Interviewer: How does a binder grip a surface where greasy side chains lie among amides and charges that would readily stay in water? Here a 94-residue minibinder faces a bacterial SnoaL-like domain-containing protein.

The target sequence: MNNIQAKQFIDALYTAVDNKDLNFLEGVLADNVKFRIGNYPLIDNKAAVLDANRQFFSSIHSMSHRIDKISHTSNTLWCNGSVDYVRLDGSEHSANFATQLTIEQQKIVDYLVYADLSEL

The starting binder: SDDEIISRLIELFKPIPANGGDDYDEEAVAAFRAYLEENRDVFRATFAKFRERNGIESDNYADLTPKQLMGLFYAVLVAYFQHIFAQDEAEQNQ

Modelled complex:
């Protein structure tokens, strides 16, 4: 996979997330995916990851990710950037993030997001 | 027709936000178009499975609602990236 393809995948993932659409995640996550965001506990199965993301999507009005840089080594993709949130009450919040994606057997097995969302 | 739906999927692919605010990458769009043209059987299987999963009786792409079209687009994207990942895995195993 070249850097253009890695960029396309990351862009597609965050476009789906920004649209609060779980269909892309359902298709690309391995059944045994390990998902973590910030300092929240690890979630290690696809159904639970989808449910946690559904609940998060319902807890905010909107989000918009910007990807600054990406890198790709072997079966691992990294990206960093920022995200702008609008809370349900209309107030705004922004965070910086980095994300590791590990691909095995054509599916995401690691989905690890490093961000400080404690003030969201 | 297949040609019509492929054109619509290309138009949906173009506005996927570029990294760092770029519009869209012409090489990326050309690669996606080439994939769809070269893998029409996979695309048709994806559409059939999407219809079954969503209870859609018509096999005519023109009958899809905008929401259903976006759903199909995401299903096609999953197949596209799985194709890329499979090629990458095969290369790493050589």

Designer: It has to cover the nonpolar surface while leaving polar groups a partner. Binder helix 4 lies across target F9, A12 and F24, while a loop reaches target D11. Every structure and effect here is predicted, and none is measured. Each candidate is compared with the parent, the best design so far.

Interviewer: Do A18L, A28I and F85L make the binder stickier?

Designer: No, far less sticky by prediction. In the parent, A18 grazes target D11, A28's backbone hydrogen-bonds to target Q8, and F85 nestles among target M1, F9, I103 and Q106. The candidate cannot be placed reliably, so the culprit is unclear.

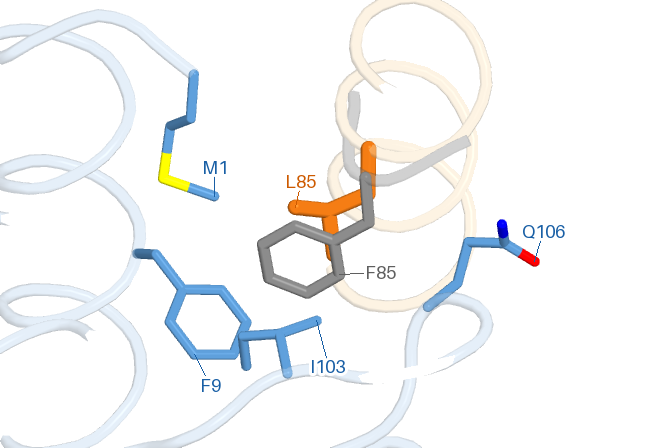
F85L beside target M1, F9, I103 and Q106, with the old side chain gray, the new orange and target residues blue. Throughout, dashed lines are the polar contacts of just the one model drawn; the description keeps to bonds found in a majority of the models.

Interviewer: Verdict on Y80Q?

Designer: Predicted detrimental. On helix 4, glutamine turns a glancing contact with target Q8 into a hydrogen bond, but binder I84 loses target M1. The bond may not repay the lost packing.

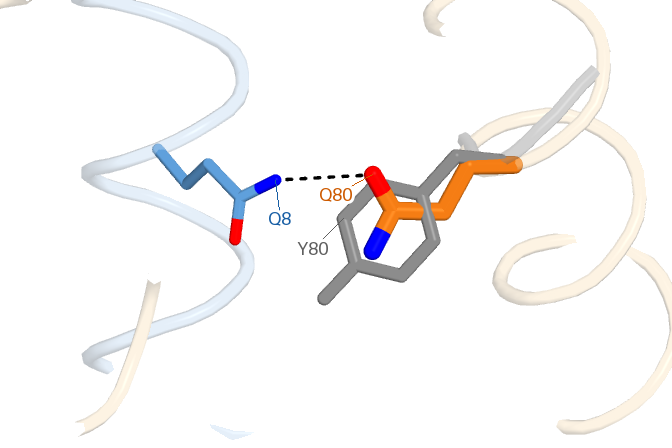
Y80Q beside target Q8.

Interviewer: Choose a label for N19F, A28E and E89R: beneficial, detrimental or neutral.

Designer: Strongly detrimental in the model, with no dependable pose. The parent's N19 and A28 use their backbones to hydrogen-bond to target D11 and Q8, while E89 bonds to the backbone of target Q105 and Q106. Any of these could be disturbed.

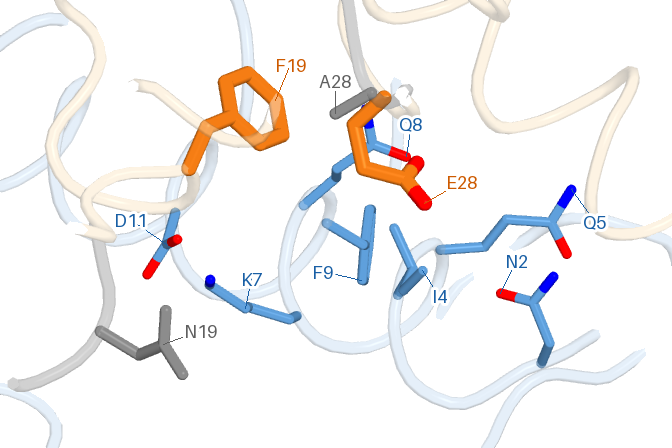
N19F and A28E overlaid on the parent's pose, near target K7, Q8 and D11.

Interviewer: Where does the G20E, L77P, I84V candidate land relative to the parent?

Designer: Far below it, as predicted placement becomes unreliable. Loop residue G20 has no lasting contact, but L77 rests on target F24, and I84 on target M1 and Q5. Proline may disrupt helix 4, though its effect is not isolated.

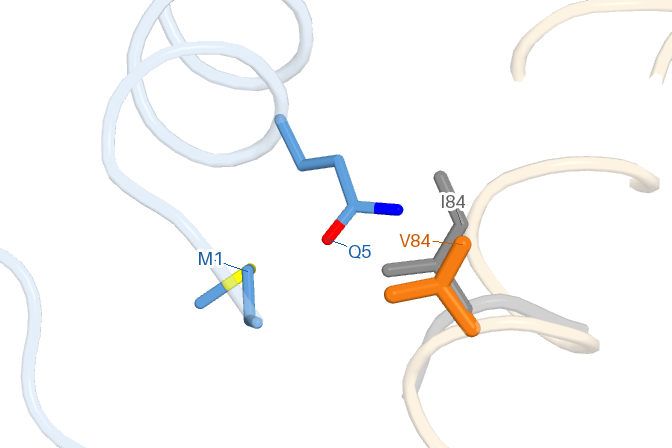
I84V beside target M1 and Q5.

Interviewer: What is the expected effect of Y74H, Y80A and D88F on binding?

Designer: They are expected to diminish it greatly, and no clear pose emerges. All alter helix 4, where Y74 covers target A16, D21 and F24, Y80 skims target Q8, and D88 hydrogen-bonds to target M1's backbone.

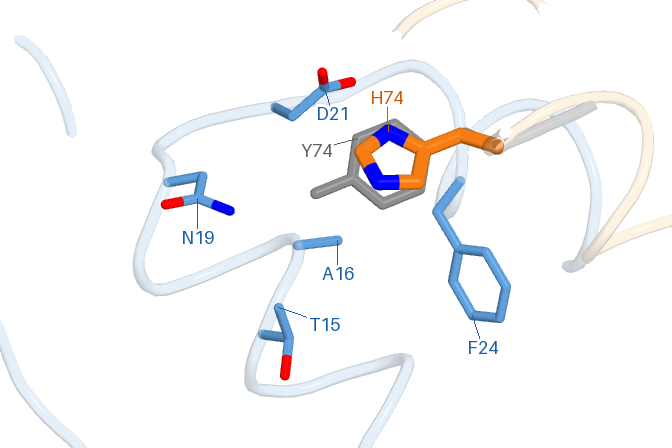
Y74H overlaid on the parent's pose, near target A16, N19, D21 and F24.

Interviewer: Do Y74I, L77I and I84M make it stickier?

Designer: No, it is modelled as much less sticky, without a trustworthy pose. The parent's Y74 and L77 share target F24, and I84 meets target M1 and Q5. All the replacements are hydrophobic, suggesting that greasiness needs a fitting shape.

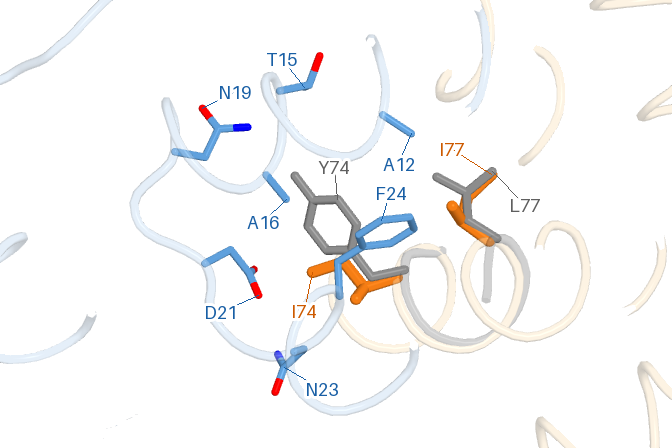
Y74I and L77I overlaid on the parent's pose, near target A16, D21 and F24.

Interviewer: Your verdict on Y74F?

Designer: Predicted beneficial, and it becomes the parent. Removing the hydroxyl costs a hydrogen bond to target N19, but the ring now contacts target T15 and N19 alongside A16, D21 and F24. Binder I16 also gains target T15, though F13, F81 and I84 lose some packing. I infer that this patch prefers a nonpolar ring.

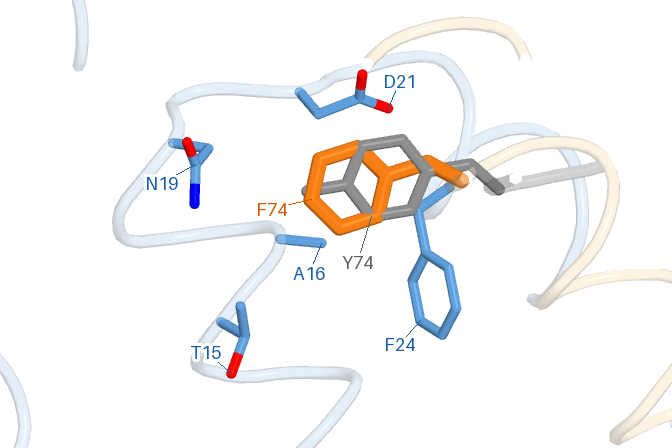
Y74F among target T15, A16, N19, D21 and F24.

Interviewer: Which label fits N19W, R53H and A86I?

Designer: Detrimental, by prediction. W19 gains a hydrogen bond to target D11, and I86 keeps alanine's contact with target Q106. On helix 3, however, H53 loses arginine's salt bridge to target E26 and hydrogen bond to target N23, possibly outweighing the gain.

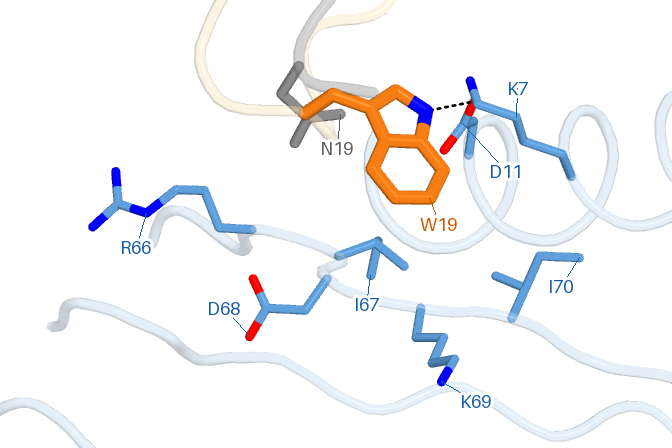
N19W near target K7, D11, R66 and I67.

Interviewer: Where do A31E, Y61P and Q68E land?

Designer: Above the parent in the predictions, so all three carry forward. From helix 2, E31 hydrogen-bonds to target Q5, where alanine has no steady contact. Binder I84 regains target M1, while I16, A28 and L77 lose some packing. A carboxylate suits glutamine's amide, but positions 61 and 68, despite lacking stable target contacts, might contribute through the fold.

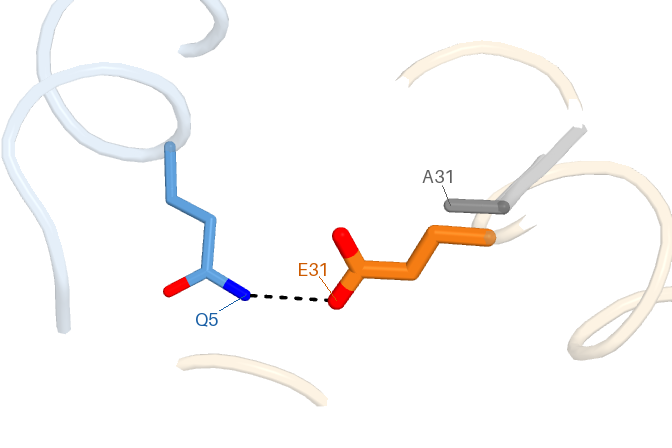
A31E beside target Q5.

Interviewer: What should P17K, A28I and F85L do to binding?

Designer: They are expected to weaken it sharply. I28 settles against target I4 and Q8, but K17 loses proline's contact with target D11, and L85 loses target F9. Leucine may be too small to replace that ring-to-ring contact.

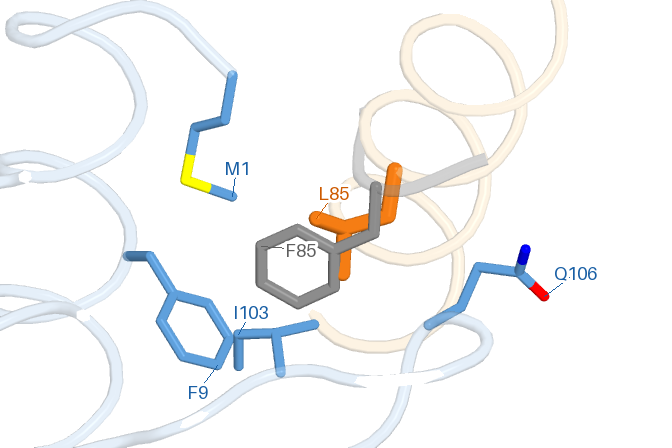
F85L near target M1, F9, I103 and Q106.

Interviewer: Is it stickier with P17K, F47L and F74Y?

Designer: No, far less sticky as computed. K17 leaves target D11, Y74 loses packing against target T15 and N19, and position 47 stays off the interface. The whole binder shifts and E31's bond to target Q5 disappears, making blame hard to assign.

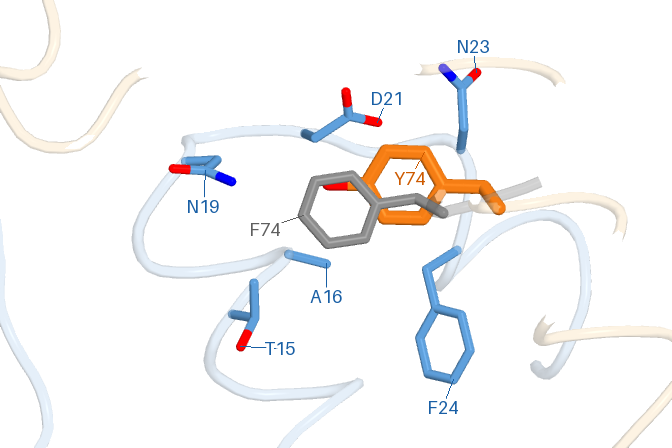
F74Y near target T15, A16, N19, D21 and F24.

Interviewer: Verdict on A18L, E31Q and A86S?

Designer: Predicted to be very detrimental. L18 touches target D11 but loses alanine's backbone bond to it and its packing against target K7 and Q8. Q31 drops the bond to target Q5, while S86 still meets target Q106. Leucine may crowd the loop.

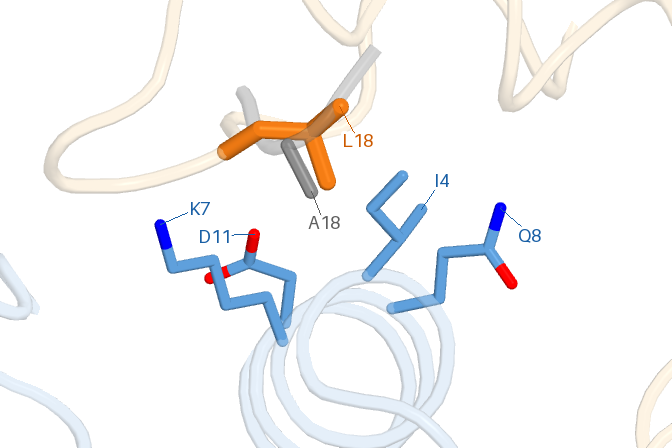
A18L near target K7, Q8 and D11.

Interviewer: Is F13L beneficial, detrimental or neutral?

Designer: Detrimental in the model. Either side chain on helix 1 only brushes target Q8, so the contacts do not explain it.

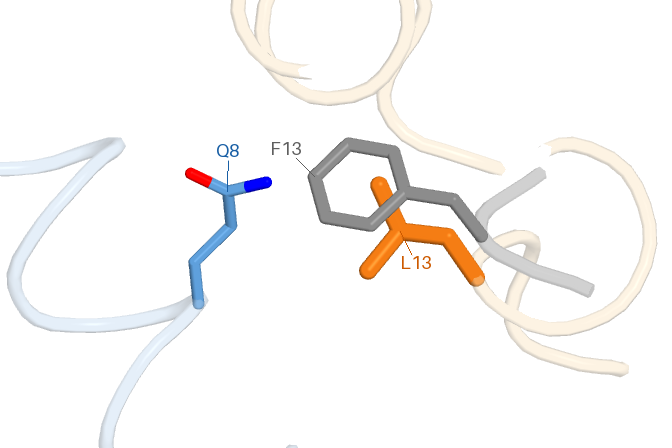
F13L beside target Q8.

Interviewer: Where does the M70L, F74R, V76I candidate land?

Designer: Far below the parent, by prediction. R74 forms a salt bridge with target D21 but gives up target T15, A16, N19 and F24. L70 loses a faint touch on target N19, and position 76 remains out of contact. The charge pair seems a poor trade for the ring's coverage.

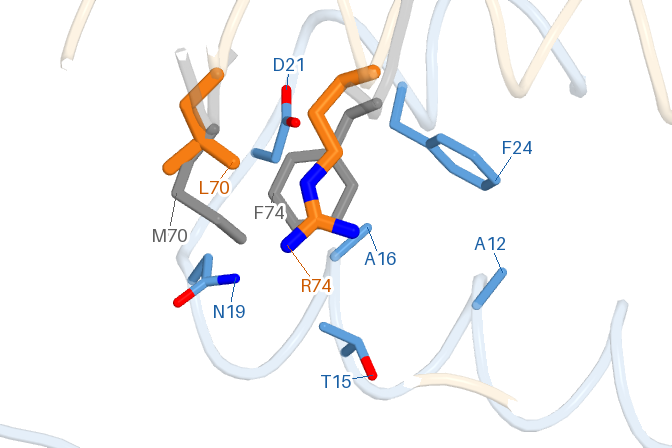
F74R and M70L near target T15, A16, N19, D21 and F24.

Interviewer: What effect do you expect from F13W, Y80L and I84P?

Designer: Much weaker predicted binding, with no credible placement. The parent's F13 and Y80 only graze target Q8, whereas I84 leans on target M1 and Q5. Proline lacks the backbone hydrogen that a helix uses, making it a plausible suspect.

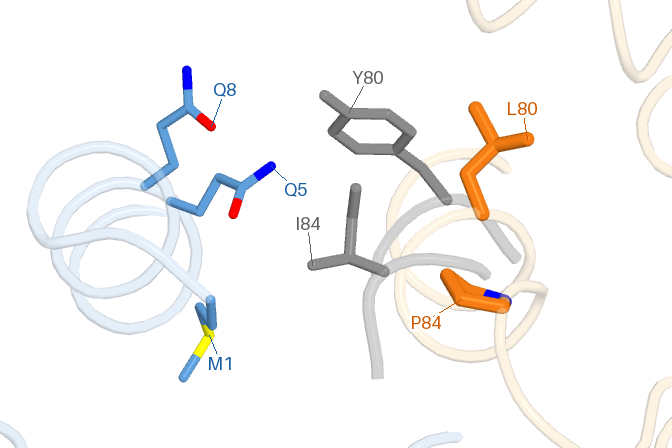
I84P and Y80L overlaid on the parent's pose, near target M1, Q5 and Q8.

Interviewer: Do P17D, G71R and V78R make it stickier?

Designer: No, much less sticky in the model. D17 loses target D11, perhaps through charge repulsion, and R71 finds no steady partner. R78 keeps target F24 and G27 but loses valine's contact with target V28. The pose moves, and hydrogen bonds from binder E31 and Q82 are lost.

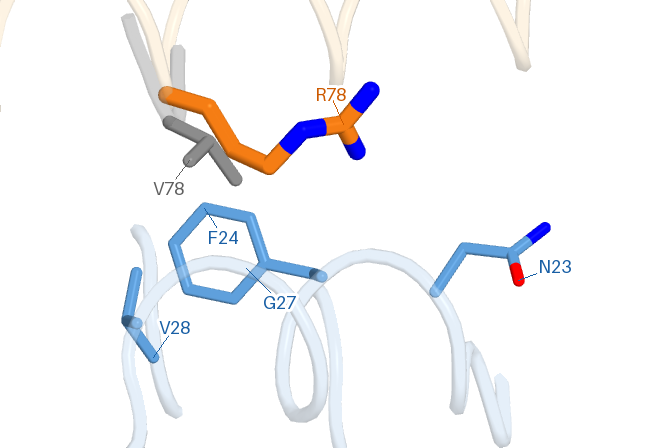
V78R near target F24, G27 and V28.

Interviewer: Which design comes out best overall?

Designer: The one carrying A31E, Y61P, Q68E and Y74F, predicted to be far better than the start, with a confidently modelled interface.

Its sequence: SDDEIISRLIELFKPIPANGGDDYDEEAVAEFRAYLEENRDVFRATFAKFRERNGIESDNPADLTPKELMGLFFAVLVAYFQHIFAQDEAEQNQ

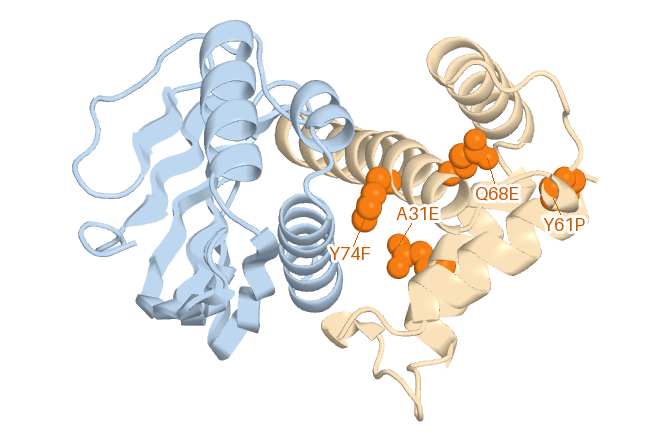
The final complex, with the target pale blue, the binder pale orange and side chains that differ from the start as orange spheres.

Interviewer: What does this target want from a binder?

Designer: The predictions favor an intact helix 4 with a nonpolar face. The clearest preference is phenylalanine over tyrosine at 74, against the patch around target A16 and F24. Further along, compact V78 covers target F24, G27 and V28, aromatic F81 and F85 meet target F9, and I84 rests on target M1.

Around that face, they favor polar side chains with partners: E31 for target Q5, and Q82, D88 and E89 for the target's backbone. The loop from I16 to N19, including proline at 17 and a small residue at 18, fits against target K7, Q8 and D11.

They disfavor Y80Q and F13L individually. More tentatively, since these come only in combinations, they disfavor proline within helix 4, charges at 17, arginine at 74 or 78, leucine at 18 or 85, and losing R53. A new hydrogen bond or salt bridge is no assurance of better predicted binding when packing is lost.